# Reading a minibinder interface on phosphoglycerate kinase

The surface this binder covers is a mostly helical patch on a Thermotogaceae protein annotated as phosphoglycerate kinase, possibly a single domain of it. Methionine, leucine and tyrosine side chains lie there beside a glutamine and a glutamate, so the patch is partly greasy and partly polar.

Target sequence: MKIFLVRHARTDWNDLGLWQGNCDVPLNRAGFEEARKIAERFSKQNVQIVYSSPLSRAHQTAKVISEMLKVPVVLDERLKECEISLWNGLTMQETLQRFEREYLIWSTDPAAQIDGVESLQNVQNRIVQFFNELLQKSFESVVVVSHALSLRTLICWVLRLSLTEHRNFKLDNGSVSLIEFQDRIRLVYLNDTCHLDQNNL

Starting minibinder, 81 residues: SATSLERRILAALRAAGLEGFTVDDVRNMKLVSIEEADGSGTIILRHELRADASNPKAPERAEVEIERDPDGELRIRARKL

This is the structural model for those sequences.
């Protein structure tokens, strides 16, 4: 099975450097253009289904892919971003000014229990549960549309990395990463954005 | 019990020769300033620590600086005030 991991395309809050978490921020105009380029990348792949976070930015990305490829979208709550309601809509500087202790604990301890912030360990537990269920399906190729922190926790699990290492790699908006499952799970490539590049940019 | 961050701050205090601060002293440290270094996206967080007056081995005051780079990596330094 080929599992294409897609980080949702851009929103206005990405452009403003704002935490989004479980806030239902939609794609912006640039984000819809990125979603079309993502969908075109899969035109030569035998993609049978798109799984998506129910959050609008991920779901809208998935719908553009689904409509171009003529395949169904299935929403799954376990694909949602890390819940960060304590500092949603804040910049990093505003977050540190108001919630420094909470942020520094959360960012250094994946299991920390903080009201209004989901631990990275809990994010990993739910997305890994989804992933293990997906591996029991008989699909050849699937697309999974999710978020930066949620996908990083899954990739840490695939590579047998500690969650403290989740910052050691990037996942850009609209990036594609490939996991293959046959006799074992392999990361084939990470954070590929070649479909978003233009020669004159 | 002490968190990973609290242990790293205590280690930075010891590396600066500032022994005798407790986990509770670290938990009660005060954020004094936030600044962005040179437009790089690196943020510098400066804190003041006061030792409990009942602790004769701890310095009266210390500074703990936490530097956060754009990727979220932390560097921690301490000095006597």
């Amino acid at each position: 099975m080929k599992i294409f991991l897609v980080r949702h395309a851009r929103t206005d809050w990405n452009d403003l450097g704002l935490w989004q978490g479980n806030c239902d921020v939609p794609l912006n105009r640039a984000g819809f253009e990125e979603a079309r380029k993502i969908a075109e990348r899969f035109s030569k792949q035998n993609v049978q289904i798109v799984y998506s976070s129910p959050l609008s930015r991920a779901h809208q990305t998935a719908k553009v892919i689904s409509e171009m490829l003529k395949v169904p979208v299935v929403l799954d709550e376990r694909l949602k971003e890390c819940e960060i309601s304590l500092w949603n809509g804040l910049t990093m500087q505003e977050t540190l000014q108001r919630f420094e202790r909470e942020y520094l604990i959360w960012s250094t301890d994946p299991a920390a229990q903080i009201d209004g912030v989901e631990s990275l360990q809990n994010v990993q537990n739910r997305i890994v549960q989804f992933f293990n269920e997906l591996l029991q399906k008989s699909f050849e190729s699937v697309v999974v549309v999710s978020h930066a922190l949620s996908l990083r926790t899954l990739i840490c699990w695939v590579l047998r990395l500690s969650l403290t290492e989740h910052r050691n790699f990037k996942l850009d908006n609209g990036s594609v990463s490939l996991i293959e499952f046959q006799d074992r799970i392999r990361l084939v490539y990470l954070n590929d954005t070649c479909h978003l590049d233009q020669n004159n940019l | 019990s002490a968190t990973s961050l609290e242990r790293r701050i205590l280690a930075a205090l010891r590396a600066a020769g500032l022994e005798g601060f407790t986990v509770d002293d670290v938990r009660n440290m005060k954020l004094v300033s936030i600044e962005e270094a040179d437009g790089s996206g690196t943020i510098i967080l400066r804190h003041e620590l006061r030792a409990d007056a009942s602790n004769p081995k701890a310095p009266e005051r210390a500074e703990v600086e936490i530097e956060r780079d754009p990727d979220g990596e932390l560097r921690i330094r301490a000095r006597k005030l």

The binder meets this patch mainly with its strands. Binder L31, L45 and H47 gather around target E100, with H47 hydrogen bonding to it. Binder I34 rests on target Q97, binder I43 on target M92 and L96, and binder R68 on target M92 and Y103. Binder L5 and L74 both lean on target L104.

All structures here are computed, and every effect on binding is a judgment drawn from a prediction model's assessment of the interface, with nothing measured. Substitutions always refer to the binder, and each design is built on and compared with the template, meaning the best design so far.

## 1. N28R/L31R/I43V

Does the N28R/L31R/I43V variant bind the target more tightly than the starting design does?

Result: Yes, far more tightly, in the prediction, and it becomes the template. On strand 1, L31 only rests against target E100, whereas R31 forms a salt bridge with it, lies along target Q97 and hydrogen bonds to the backbone of target L96 and Q97. On strand 2, V43 keeps target L96 but loses M92. Position 28, in helix 2, has no lasting contact before or after, and binder I66 newly meets target L104. R31 looks like the source of the gain, but this design alone cannot separate the substitutions.

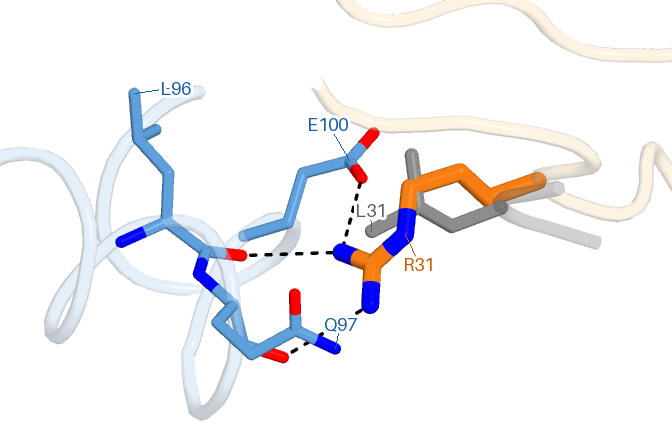
L31R beside target L96, Q97 and E100, with the old side chain in gray, the new one in orange and target residues in blue. In every panel, a dashed line is a polar contact in that particular model; a bond that most other predictions lack is treated as absent in the text.

## 2. R31L

Is this a worse binder than the template after R31L?

Result: Yes, it is predicted to bind far worse, so R31 stays. Leucine still touches target E100 but can form neither the salt bridge nor the hydrogen bonds to the target's backbone. Binder I66 also leaves target L104, and the backbone of binder G72 loses its hydrogen bond to target R167. This reversal isolates position 31 and suggests that arginine's charge and hydrogen bond donors suit this acidic spot.

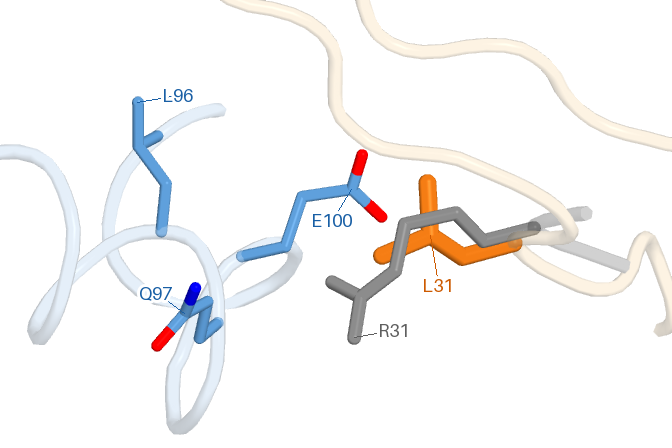
R31L with target L96, Q97 and E100.

## 3. E6Q

A basic question: what does E6Q do to affinity for the target?

Result: It sharply reduces predicted affinity, and the template stands. E6, in helix 1, has no consistent contact with the target, yet the variant cannot be placed on it reliably. The charge may matter within the binder, but the contacts do not explain the loss.

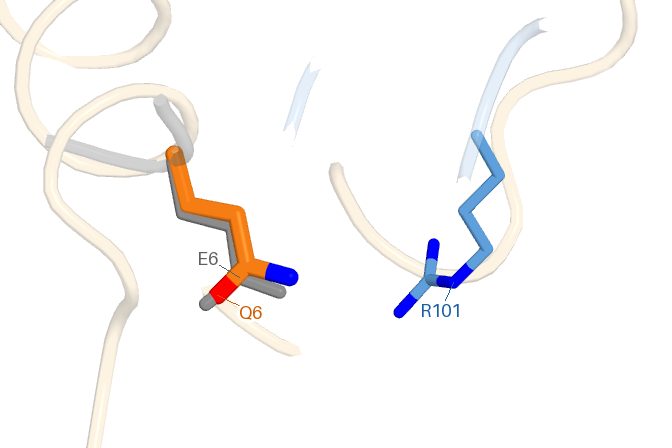
E6Q laid onto the template's pose, with target R101.

## 4. R79E

Claim: the R79E variant is a better binder than the template. Agree or disagree?

Result: Disagree; its computed binding is far worse, and R79 is kept. This strand 4 residue has no regular partner on the target, and the variant's bound position is uncertain. Reversing a charge could disturb the binder's own electrostatics, though that is only a guess.

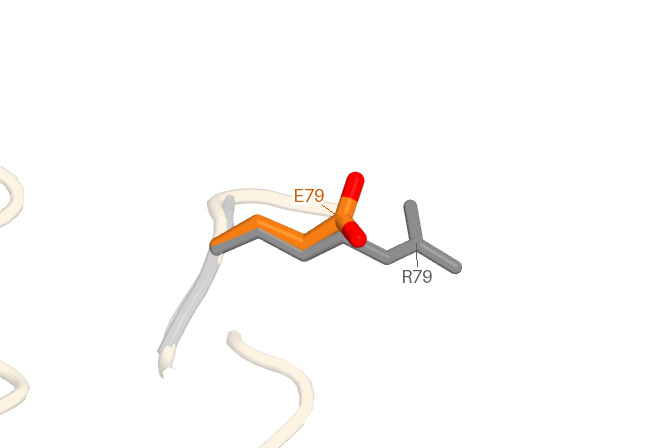
R79E overlaid on the template's pose, with no target residue close enough to draw.

## 5. E36L

Is E36L harmful or helpful?

Result: Very harmful, by the prediction, so it is dropped. E36, on strand 1, only grazes target Q93, and with leucine no dependable complex emerges. So faint a contact hardly accounts for so large a loss. As in designs 3 and 4, a residue that does little at the interface is not necessarily free to change.

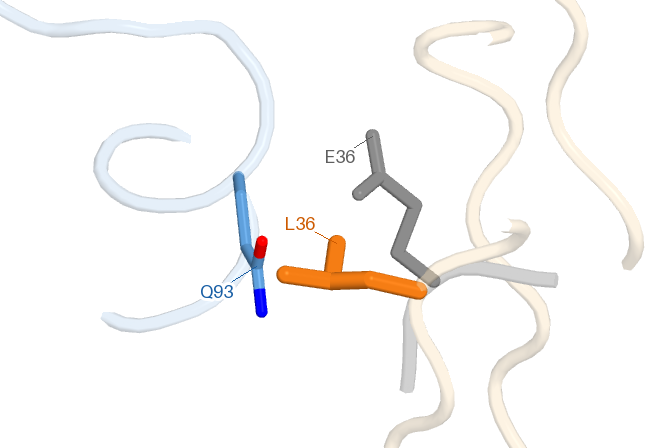
E36L placed on the template's pose, near target Q93.

## 6. E35R/V43E/H47I

Does the E35R/V43E/H47I variant hold the target more tightly than the template does?

Result: No, it is modelled as binding far less tightly, and the template is unchanged. In the template, V43 sits against target L96 and H47 hydrogen bonds to target E100, both from strand 2, while E35 on strand 1 makes no stable contact. The variant has no trustworthy placement. A charge beside a leucine and the removal of a hydrogen bonding group are both plausible costs, but the blame cannot be divided.

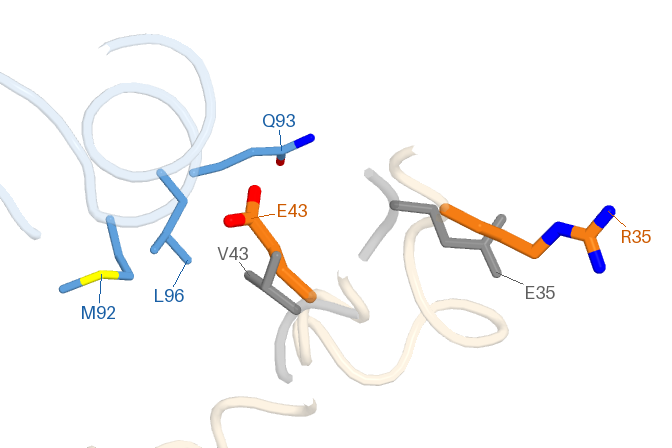
V43E and E35R laid onto the template's pose, with target M92, Q93 and L96.

## 7. H47K

Does H47K leave the binder worse than the template?

Result: Yes, it is expected to bind far worse, and H47 remains. Histidine both presses against target E100 and hydrogen bonds to it. Lysine might seem a natural partner for a glutamate, yet the variant finds no convincing position. The likely lesson is that this site needs the compact ring's shape and bonding geometry, which a flexible positive chain does not supply.

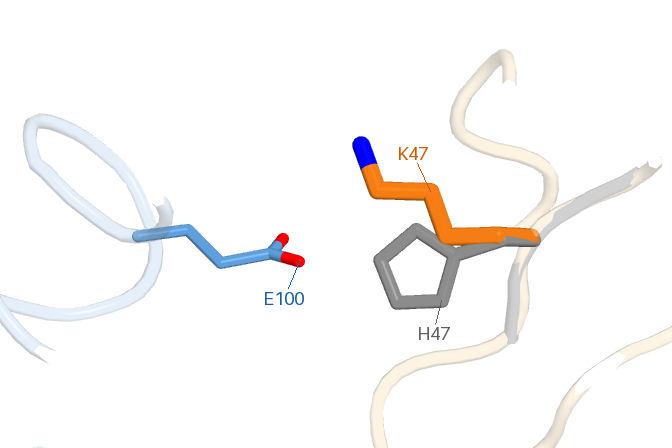
H47K overlaid on the template's pose, beside target E100.

## 8. V43I

What does V43I do to affinity for the target?

Result: It raises predicted affinity, and this design becomes the template. Valine reaches only target L96, while isoleucine, the residue of the starting design, spans target M92, Q93 and L96. It keeps the branched shape that suits a strand, and its extra carbon probably fills space against this largely nonpolar spot. Design 1 therefore seems to succeed despite its valine.

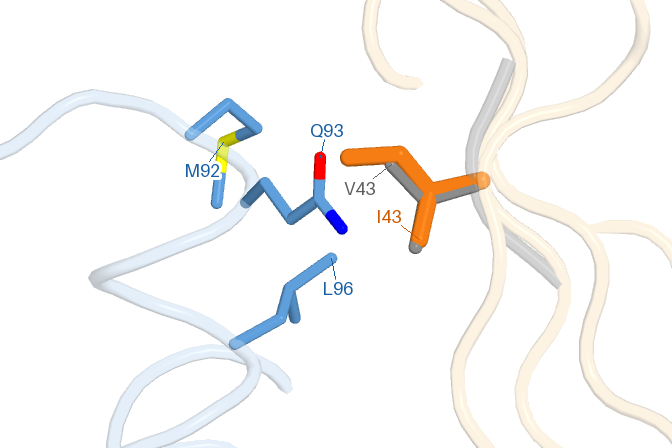
V43I against target M92, Q93 and L96.

## 9. S4I

Claim: the S4I variant binds better than the template. Agree or disagree?

Result: Agree, it is computed to bind better, and I4 is carried forward. In helix 1, the small serine just brushes target T108. Isoleucine settles against both T108 and the neighboring target loop residue D109. Even polar residues offer carbon surface, and the larger side chain presumably covers more of it.

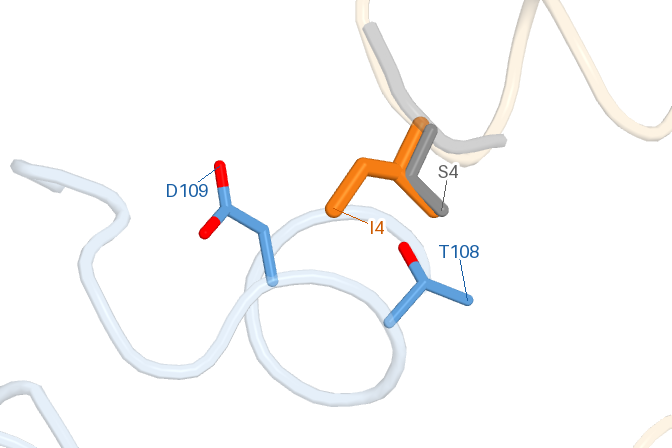
S4I with target T108 and D109.

## 10. L45N/H47T/R68M

Does L45N/H47T/R68M help or harm?

Result: It harms predicted binding greatly, and none of it is kept. In the template, L45 on strand 2 lies across target L96 and E100, H47 bonds to target E100, and R68 on strand 3 touches target M92 and hydrogen bonds to Y103. The variant cannot be positioned with confidence. It probably sacrifices packing and polar contacts together, with no substitution singled out.

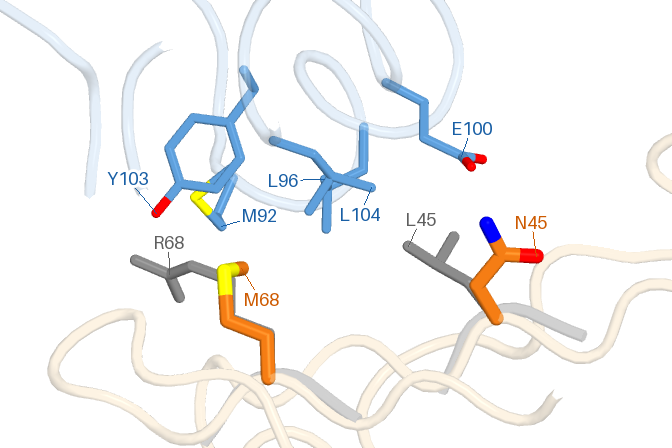
R68M and L45N placed on the template's pose, with target M92, L96, E100, Y103 and L104.

## 11. R31E

Does the R31E variant bind more tightly than the template?

Result: No, far less tightly, according to the prediction, so arginine is retained. No reliable complex is available to inspect, but glutamate would bring a negative charge toward target E100 and could not donate arginine's hydrogen bonds to the target's backbone. Together with the leucine of design 2, this points to a need for a positive hydrogen bond donor.

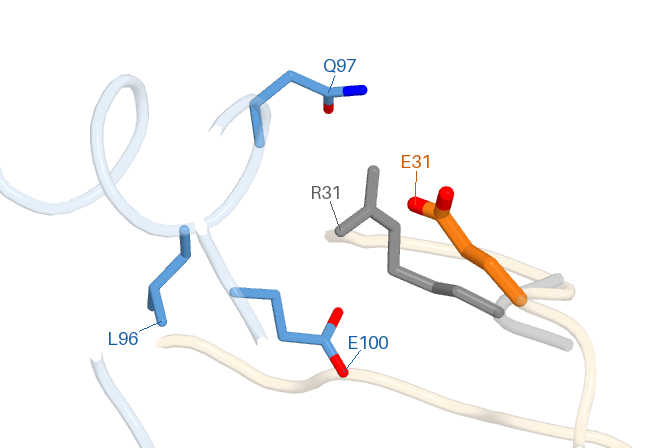
R31E laid onto the template's pose, with target L96, Q97 and E100.

## 12. I4L/R31P/I34V

Is the binder worse than the template after I4L/R31P/I34V?

Result: Yes, its modelled binding is far worse, and the template holds. L4 only skims target T108 and loses D109. P31 gives up arginine's salt bridge and hydrogen bonds, scarcely reaching target E100, and proline may also distort strand 1. Further along that strand, V34 keeps isoleucine's contacts with target L96 and Q97, while binder L45 gains target L104. The earlier results make position 31 the leading suspect, although it is not isolated here.

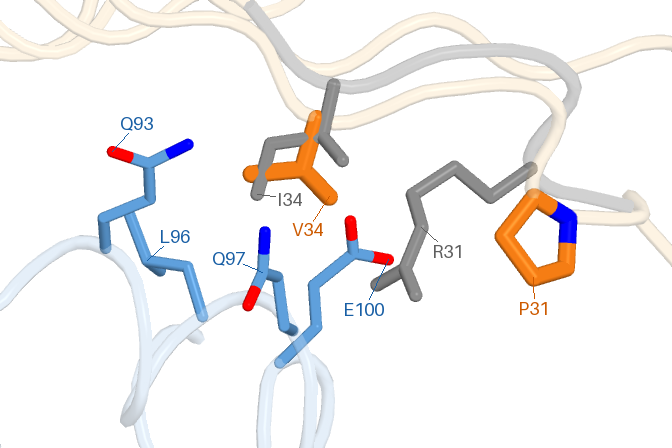
I34V and R31P with target Q93, L96, Q97 and E100.

## 13. E6D/R31V/I34R

What happens to affinity with E6D/R31V/I34R?

Result: Predicted affinity falls steeply, and the design is set aside. Valine cannot supply the polar contacts of R31, and arginine puts a long, charged chain where I34 nestles against target L96 and Q97. E6D shortens a side chain with no regular target contact. The bound arrangement is unresolved, so we can say only that a nearby arginine does not rescue this combination.

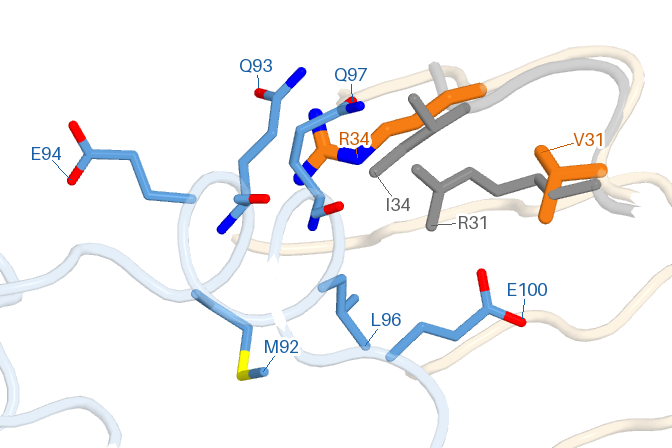
I34R and R31V overlaid on the template's pose, with target M92, Q93, E94, L96, Q97 and E100.

## 14. I66L

Claim: I66L makes a better binder than the template. Agree or disagree?

Result: Disagree; it is predicted to bind worse, and I66 stays. From strand 3, isoleucine sits against target L104. Leucine makes only glancing contact with target E100 and L104, and binder H47 loses its packing against E100. The two side chains are the same size, so the position of the branch appears to decide the fit.

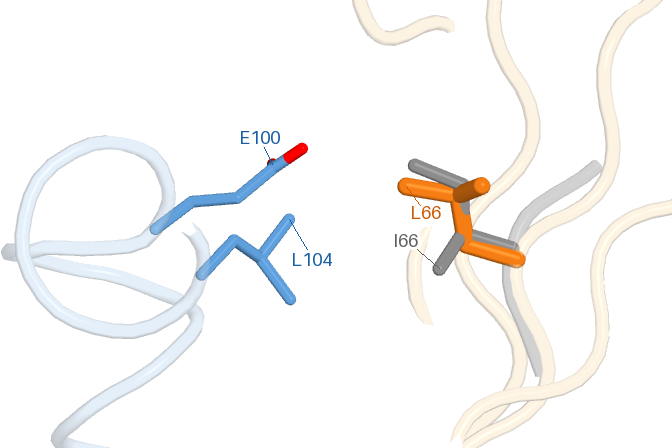
I66L beside target E100 and L104.

## 15. L5I

Is L5I harmful or helpful?

Result: Helpful, by the prediction, and this design is the new template. Leucine in helix 1 meets target L104 alone. Isoleucine keeps that contact and adds target I105 and T108, while binder T3 also comes to rest on I105. Branching again seems to matter, here letting the binder cover more of the target's helix.

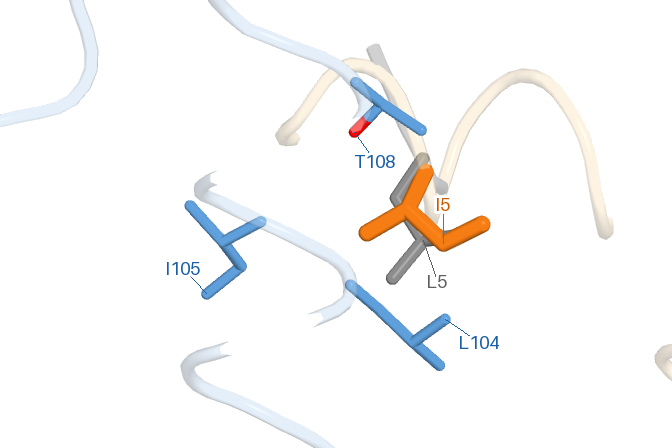
L5I with target L104, I105 and T108.

## 16. I66W

Does the I66W variant grip the target more tightly than the template does?

Result: No, its computed grip is far weaker, and isoleucine is kept. I66 fits against target L104, whereas the tryptophan variant has no credible placement. The large ring may crowd the interface. Since leucine also loses ground, the position seems sensitive to shape as well as bulk.

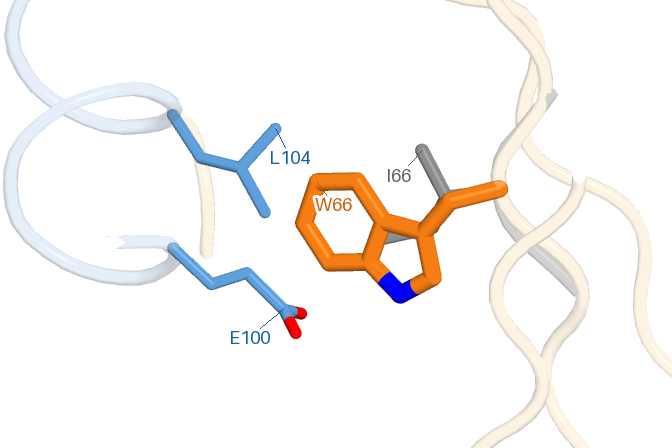
I66W placed on the template's pose, near target E100 and L104.

## 17. I4S/I43V/E67R

Is this a poorer binder than the template after I4S/I43V/E67R?

Result: Yes, it is expected to bind worse, and the template stands. S4 retains target T108 but loses D109, V43 retains target Q93 and L96 but loses M92, and binder T3 parts from target I105. Position 67, on strand 3, has no persistent contact either way. Undoing the gains of designs 8 and 9 could explain the decline, leaving the effect of E67R unknown.

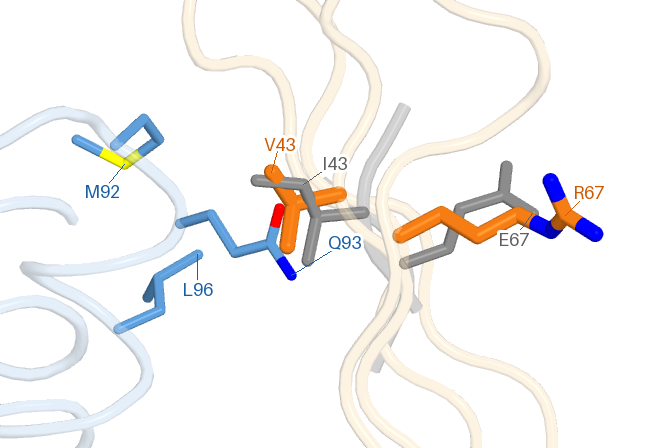
I43V and E67R with target M92, Q93 and L96.

## 18. R68W

Put simply, what does R68W do to affinity?

Result: It leaves predicted affinity about the same, so the template keeps R68. Like arginine, tryptophan lies against target M92 and Y103 and hydrogen bonds to Y103. It also reaches target L96, with no evident benefit. A large side chain able to hydrogen bond seems sufficient here, with or without a charge.

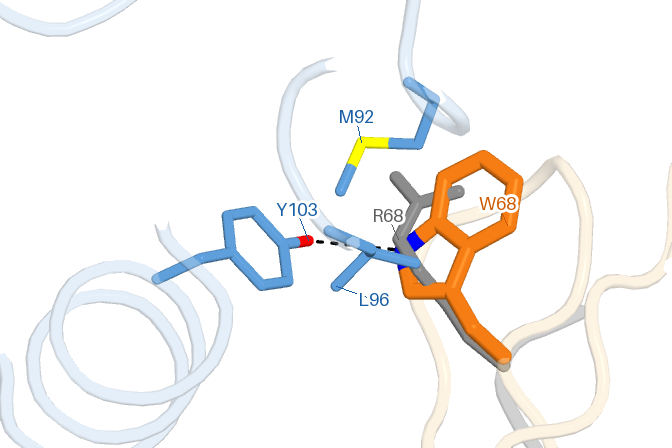
R68W against target M92, L96 and Y103.

## What this target wants

The best of the series is design 15, which differs from the start by S4I/L5I/N28R/L31R. It is predicted to bind far better than the start, and its interface is modelled with confidence.

Final sequence: SATIIERRILAALRAAGLEGFTVDDVRRMKRVSIEEADGSGTIILRHELRADASNPKAPERAEVEIERDPDGELRIRARKL

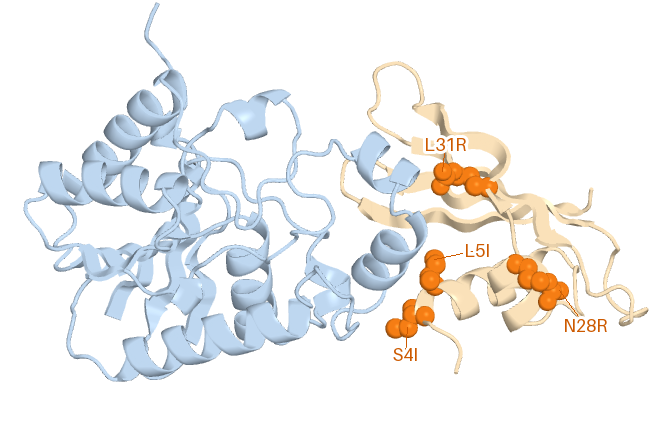
The whole final complex, with the target in pale blue, the binder in pale orange and side chains that differ from the start as orange spheres.

Around target E100, the predictions favor specific polar partners: arginine at binder position 31, for a salt bridge and hydrogen bonds to the nearby backbone, and histidine at 47. Beside target Y103, binder position 68 accepts either arginine or tryptophan.

Elsewhere they favor closely fitted nonpolar side chains. Binder I34, I43 and L45 cover the surface around target L96, while binder I5, I66 and L74 surround target L104, and binder I4 extends the contact to target T108 and D109. Single substitutions support isoleucine at 4, 5, 43 and 66. Positions 34, 45 and 74 are never tested alone, and N28R has no demonstrated benefit of its own.

The predictions argue against leucine or glutamate at binder position 31, lysine at 47, a shorter side chain at 43, and leucine or tryptophan at 66. They also favor keeping binder E6, E36 and R79, whose tested replacements are costly for reasons the contacts do not reveal.